User: This site mixes exposed hydrophobic side chains with charged and polar ones, mostly on helices. How can a binder cover the greasy parts while satisfying their polar neighbours? The target is a response regulatory domain-containing protein from Chloroflexota, and the binder is a nanobody.

Target: MVAYGTNRNINELQTVLIISRDVELVSLWETFFEQKNYRVVSEATAVRGLQSAQMLTPALILLNFDGSLPLEEQLEICQSVRLTTDGTLILLAPERDKLEIAKYYRAGVDEYISTPISPMALVIKCVTWLARQDWIVPRRQPIQVFV

Starting nanobody: QVQLVESGGGLVQPGGSLRLSCAASGSSGSYSATGWYRQAPGKQRELVAHILDDDSTLYADSVKGRFTISRDNAKNTVYLQMNSLKPEDTAVYYCNELTRYRTGGGRYGGSRYNSWGQGTQVTVSS

Advisor: It has to match both shape and chemistry. The structures and binding effects here, however plausible, are computed rather than measured. All mutations are in the binder, numbered sequentially rather than by an antibody scheme.

User: Binder L52, in CDR2, rests on target Q79 and S80, while R107, in CDR3, forms a salt bridge with target D110. Does L52V+R107L favour binding or disfavour it?

Advisor: It is predicted to disfavour it, so the starting design stays. No reliable pose emerges. Shorter reach or the lost charge could be responsible, but the mutations cannot be separated.

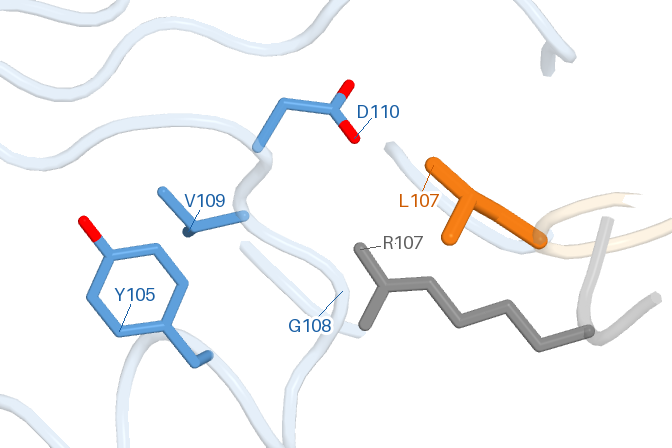
R107L is overlaid on the earlier pose near target Y105, G108, V109 and D110, with the old side chain gray, the new orange and target residues blue. Dashes in these pictures mark polar contacts in a single prediction; the text counts only contacts that most of the models share.

User: CDR2's S56 lies against target E76. Is S56G a stronger binder, a weaker one, or unchanged?

Advisor: Stronger, as modelled, and it becomes the running best. Glycine only grazes E76, while binder H50 gains a hydrogen bond to target S80 and binder L47 meets target Q51. Removing the side chain may let CDR2 settle better.

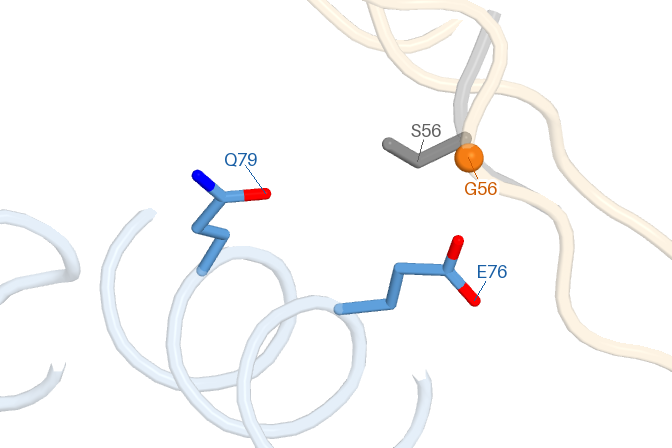
S56G is shown with target E76 and Q79.

User: CDR2's H50 packs against and hydrogen-bonds to target S80, and CDR3's Y108 touches target R82. Does H50N+Y108A bind more tightly than the running best?

Advisor: No, it is predicted to bind far less tightly. Its pose is uncertain. Losing two rings probably costs packing, though neither mutation can be singled out.

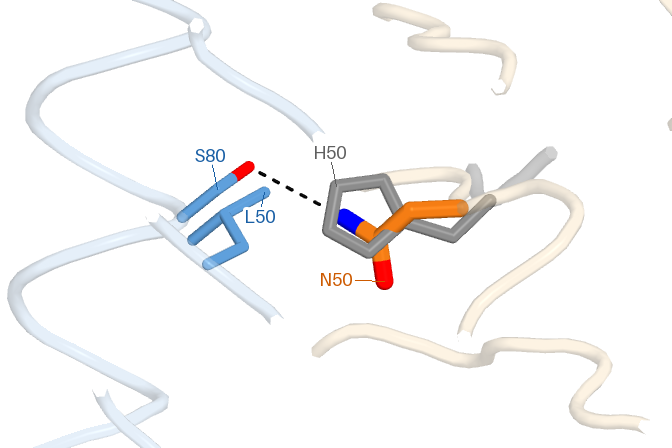
H50N is shown with target L50 and S80.

User: CDR1's Y31 rests on target L83, and CDR3's N114 just brushes target Q54. Good or bad for binding: Y31D+N114E?

Advisor: Good, by prediction, and both carry forward. The pose shifts, D31 hardly reaches L83, and E114 packs against and hydrogen-bonds to Q54. Glutamate's extra length may suit that target amide, but the gain belongs to the pair.

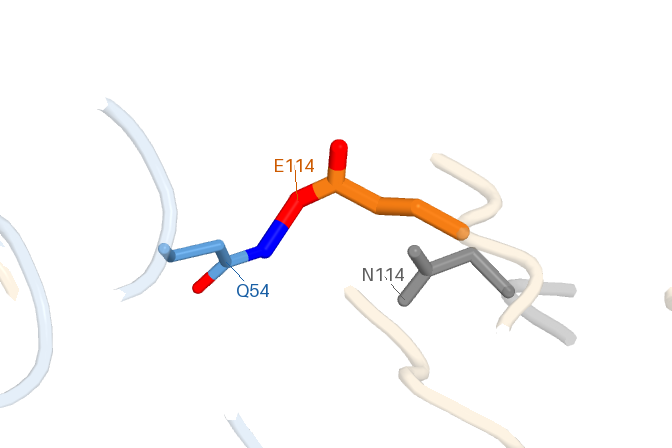
N114E is shown with target Q54.

User: CDR3's G105 has no steady target contact. Does G105D lose affinity?

Advisor: No, it gains a great deal of predicted affinity and joins the running best. The aspartate also lacks a steady partner, but the pose shifts. Binder H50 now meets target L50, and binder L52 meets target E76 and Q79, while framework Y37 and R45 lose hydrogen bonds to the target. The effect looks indirect, perhaps through loop shape.

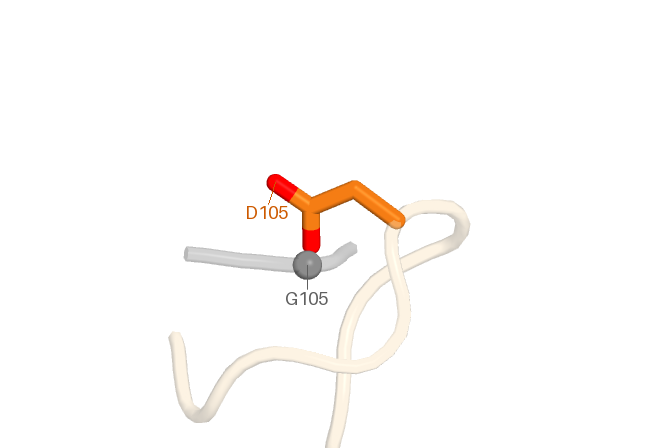
G105D is shown with the old binder overlaid on the new pose and no target residue nearby.

User: In CDR3, R102 lies against target R106 and hydrogen-bonds to its backbone, while S111 has no steady contact. Does R102L+S111N favour binding or disfavour it?

Advisor: The prediction disfavours it. Neither new residue holds a contact, and binder L58 leaves target A46. Arginine's hydrogen bond and packing may outweigh the like-charge repulsion, although S111N could also matter.

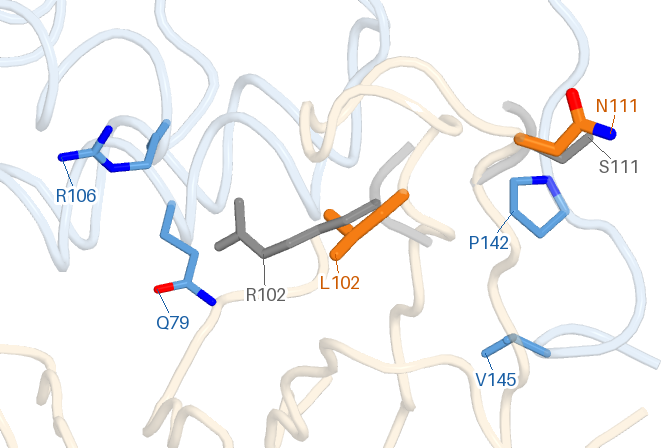
R102L+S111N is shown with target Q79, R106, P142 and V145.

User: Binder Y108 now hydrogen-bonds to target Q79 and nestles against Q79, R82, L83, A107 and G108. Is Y108N stronger, weaker or unchanged?

Advisor: Far weaker, as computed. In a shifted pose, asparagine hydrogen-bonds to target R82, which apparently cannot replace the ring's broad packing.

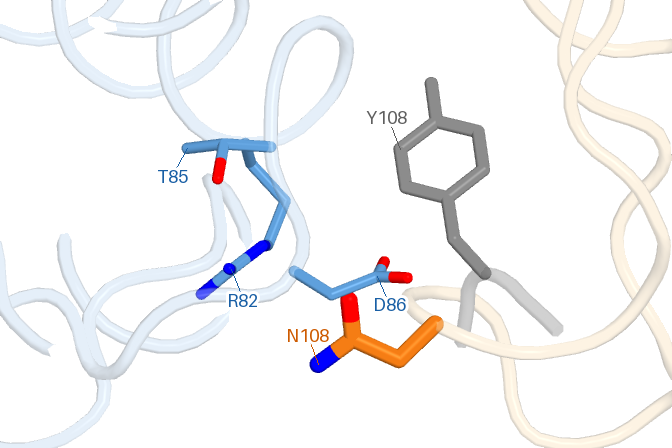
Y108N is shown with target R82, T85 and D86, the old binder overlaid on the new pose.

User: CDR3's G106 makes a backbone hydrogen bond to target R106. Does G106S bind more tightly than the running best?

Advisor: No, it is expected to bind far less tightly. That bond disappears, the pose shifts, and binder H50 and L52 lose packing. The loop may need a backbone shape that glycine adopts most easily.

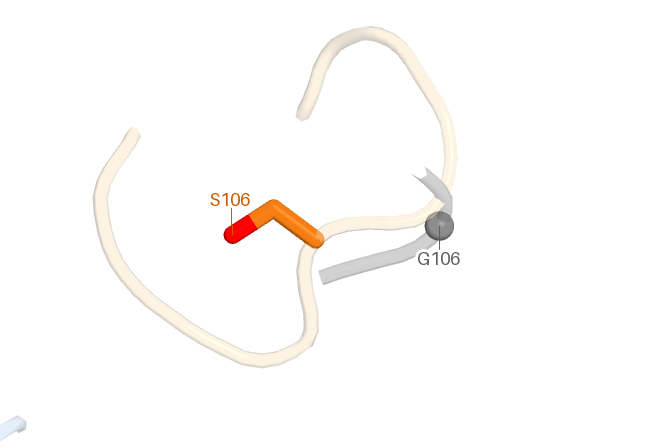
G106S is shown with the old binder overlaid on the new pose and no target residue nearby.

User: Y108Q replaces the binder ring lying across target Q79, R82 and L83. Good or bad for binding?

Advisor: Very bad, by prediction. Glutamine only skims that patch, though binder R107 gains hydrogen bonds to the target backbone. As with asparagine, an amide seems a poor substitute for an aromatic face.

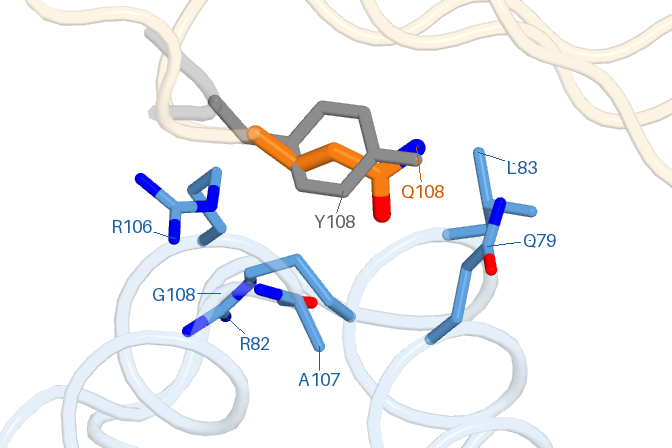
Y108Q is shown with target Q79, R82, L83, R106, A107 and G108.

User: CDR3's L98 sits on target L83 and T84. Does L98F lose affinity?

Advisor: No, predicted affinity is roughly preserved, and the running best keeps leucine. Phenylalanine retains both contacts and reaches target Q54, but binder E114 loses its hydrogen bond there. The gains and losses may cancel.

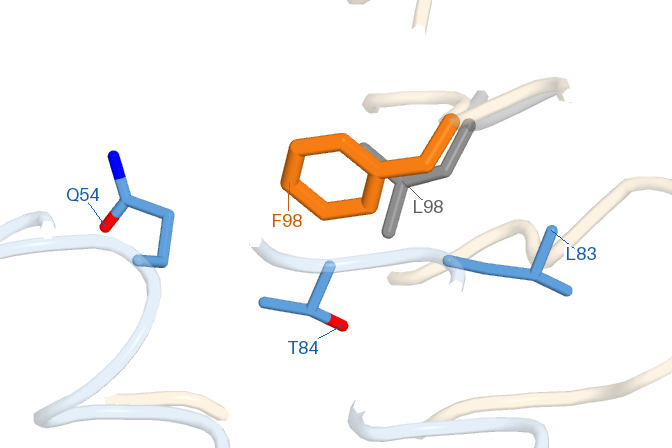
L98F is shown with target Q54, L83 and T84.

User: Binder L52 covers target E76, Q79 and S80, and binder Y108 covers the patch around target R82. Does L52Q+Y108Q favour binding or disfavour it?

Advisor: It strongly disfavours modelled binding. Q52 hydrogen-bonds to target S80 and the E76 backbone, while Q108 scarcely reaches target R82 and L83. Y108Q was already very costly alone, so the effect of L52Q is unclear.

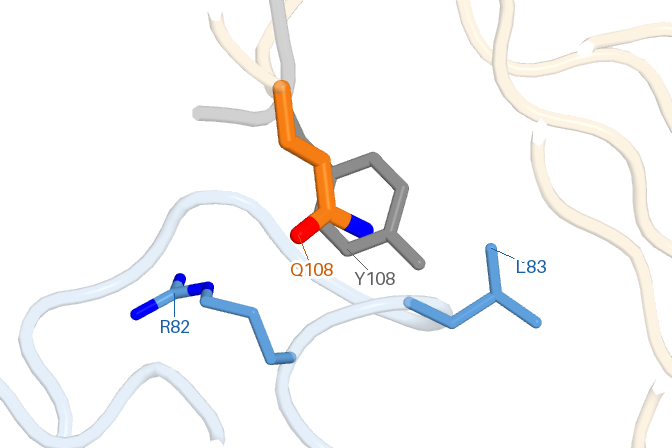
Y108Q is shown with target R82 and L83, the old binder overlaid on the new pose.

User: G106E replaces the glycine whose backbone bonds to target R106. Stronger binder, weaker binder, or no change?

Advisor: A far weaker predicted binder. Glutamate finds no steady contact, even with that arginine, and the pose shifts. Serine fares similarly, suggesting that this spot tolerates side chains poorly.

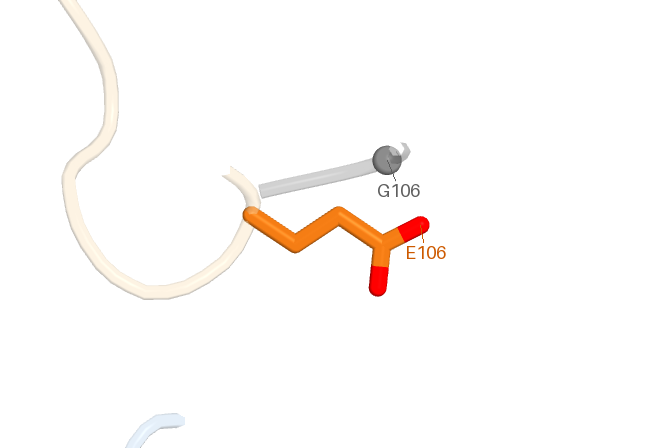
G106E is shown with the old binder overlaid on the new pose and no target residue nearby.

User: CDR3's R112 lies along target L83, T84 and T85, bonding to the T84 backbone and forming a salt bridge with D86. Binder L52 still covers target E76, Q79 and S80. Does L52F+R112E bind more tightly than the running best?

Advisor: No, far less tightly in the prediction, with no dependable pose. Glutamate may repel target D86, and phenylalanine may crowd the helix. Either could explain the result.

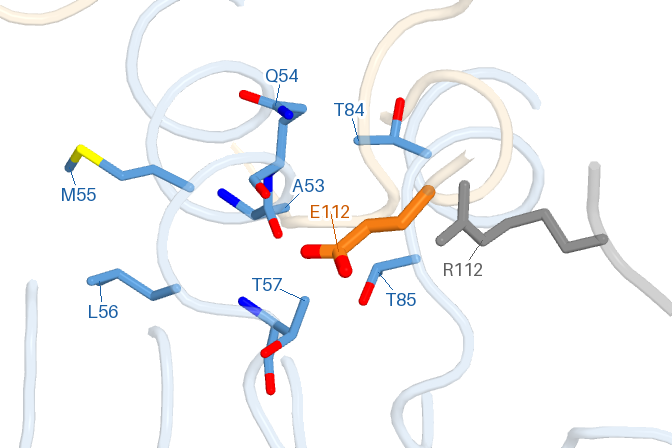
R112E is overlaid on the earlier pose near target residues including Q54, M55, T84 and T85.

User: CDR3's G110 has no lasting target contact. Good or bad for binding: G110K?

Advisor: Neither, as predicted, so glycine stays. Lysine finds no partner either. Binder Y108 and R112 lose contact with target L83, apparently at little cost.

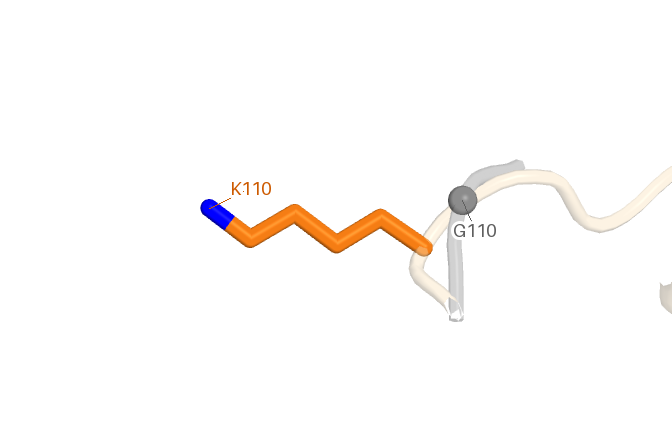
G110K is shown with no target residue close enough to draw.

User: CDR1's S32 only grazes target L83. Does S32R lose affinity?

Advisor: No, computed affinity is about the same, and the mutant is not kept. Arginine also just grazes L83, suggesting a peripheral position.

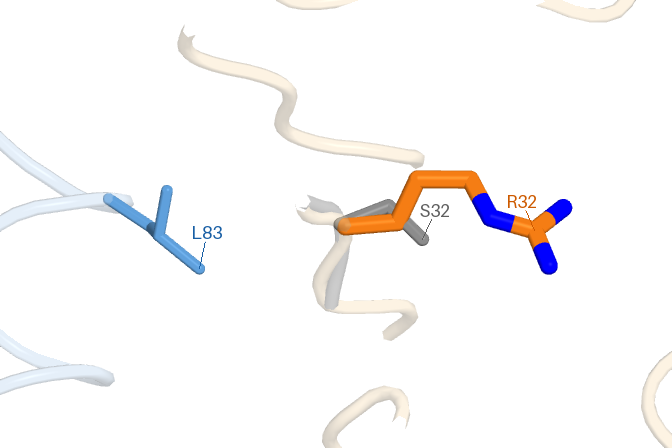
S32R is shown with target L83.

User: Binder R102 grips target R106, while binder S111 has no steady partner. Does R102I+S111D favour binding or disfavour it?

Advisor: It is predicted to disfavour it strongly. Neither replacement holds a contact, and packing on target A46 and L83 is reduced. Isoleucine, like leucine, lacks arginine's reach and side-chain hydrogen bonding, but S111D may share the blame.

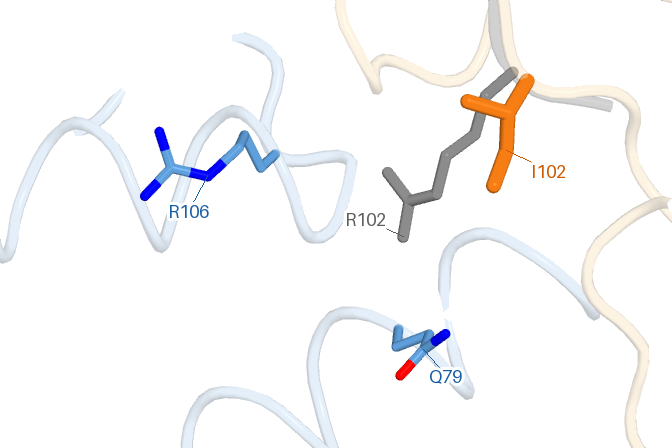
R102I is shown with target Q79 and R106.

User: L52Y replaces the leucine against target E76, Q79 and S80. Stronger, weaker or unchanged?

Advisor: Far weaker, as modelled. Tyrosine hydrogen-bonds to target S80 and touches S80 and L83, but binder H50 loses its hold on target L50 and S80. The larger ring seems to displace a useful neighbour.

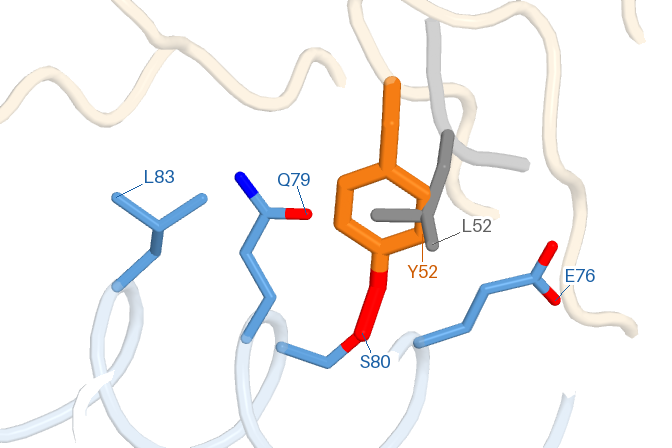
L52Y is shown with target E76, Q79, S80 and L83.

User: Binder R107 now leans on target Y105. Does R107K bind more tightly than the running best?

Advisor: No, about as tightly by prediction, so arginine stays. Lysine loses the contact, which suggests that it contributes little.

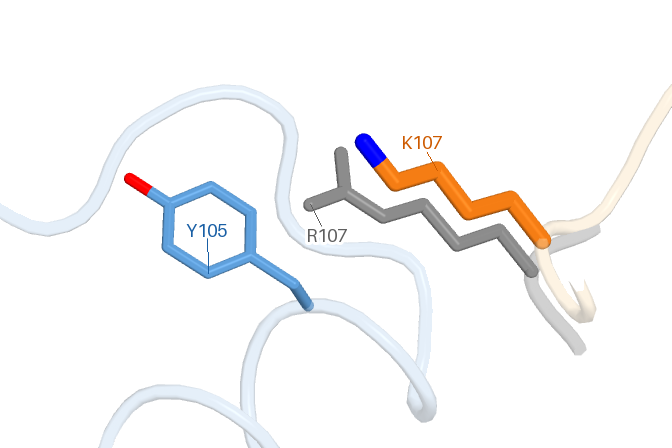
R107K is shown with target Y105.

User: Which design is best overall?

Advisor: S56G+Y31D+N114E+G105D, which is predicted to bind far better than the start and has a confidently modelled interface.

Final nanobody: QVQLVESGGGLVQPGGSLRLSCAASGSSGSDSATGWYRQAPGKQRELVAHILDDDGTLYADSVKGRFTISRDNAKNTVYLQMNSLKPEDTAVYYCNELTRYRTGDGRYGGSRYESWGQGTQVTVSS

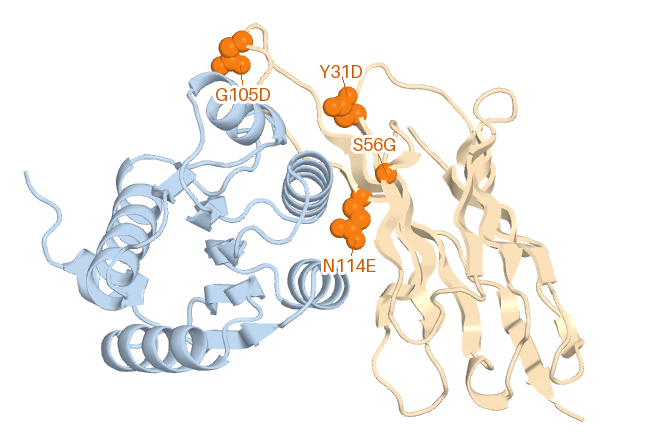
The final complex shows the target in pale blue, the binder in pale orange and the mutated side chains as orange spheres.

User: What does this target want from a binder?

Advisor: The predictions favour a CDR3 with an aromatic tyrosine at 108 across target Q79, R82 and L83, glycine at 106, and aspartate at 105, whose benefit seems indirect. Paired mutations give less certain support to binder R102 against target R106, binder R112 beside target D86, and binder E114 at target Q54. At binder 98, either leucine or phenylalanine covers target L83 and T84.

In CDR2, they favour glycine at 56 and a medium-sized leucine at 52 that leaves H50 room to reach target S80. Framework L47 adds hydrophobic cover over target V47 and L50.

On the binder, the predictions argue against amides at 108, side chains at 106 and a bulky ring at 52 and, more tentatively, against hydrophobic replacements at 102 or charge reversal at 112.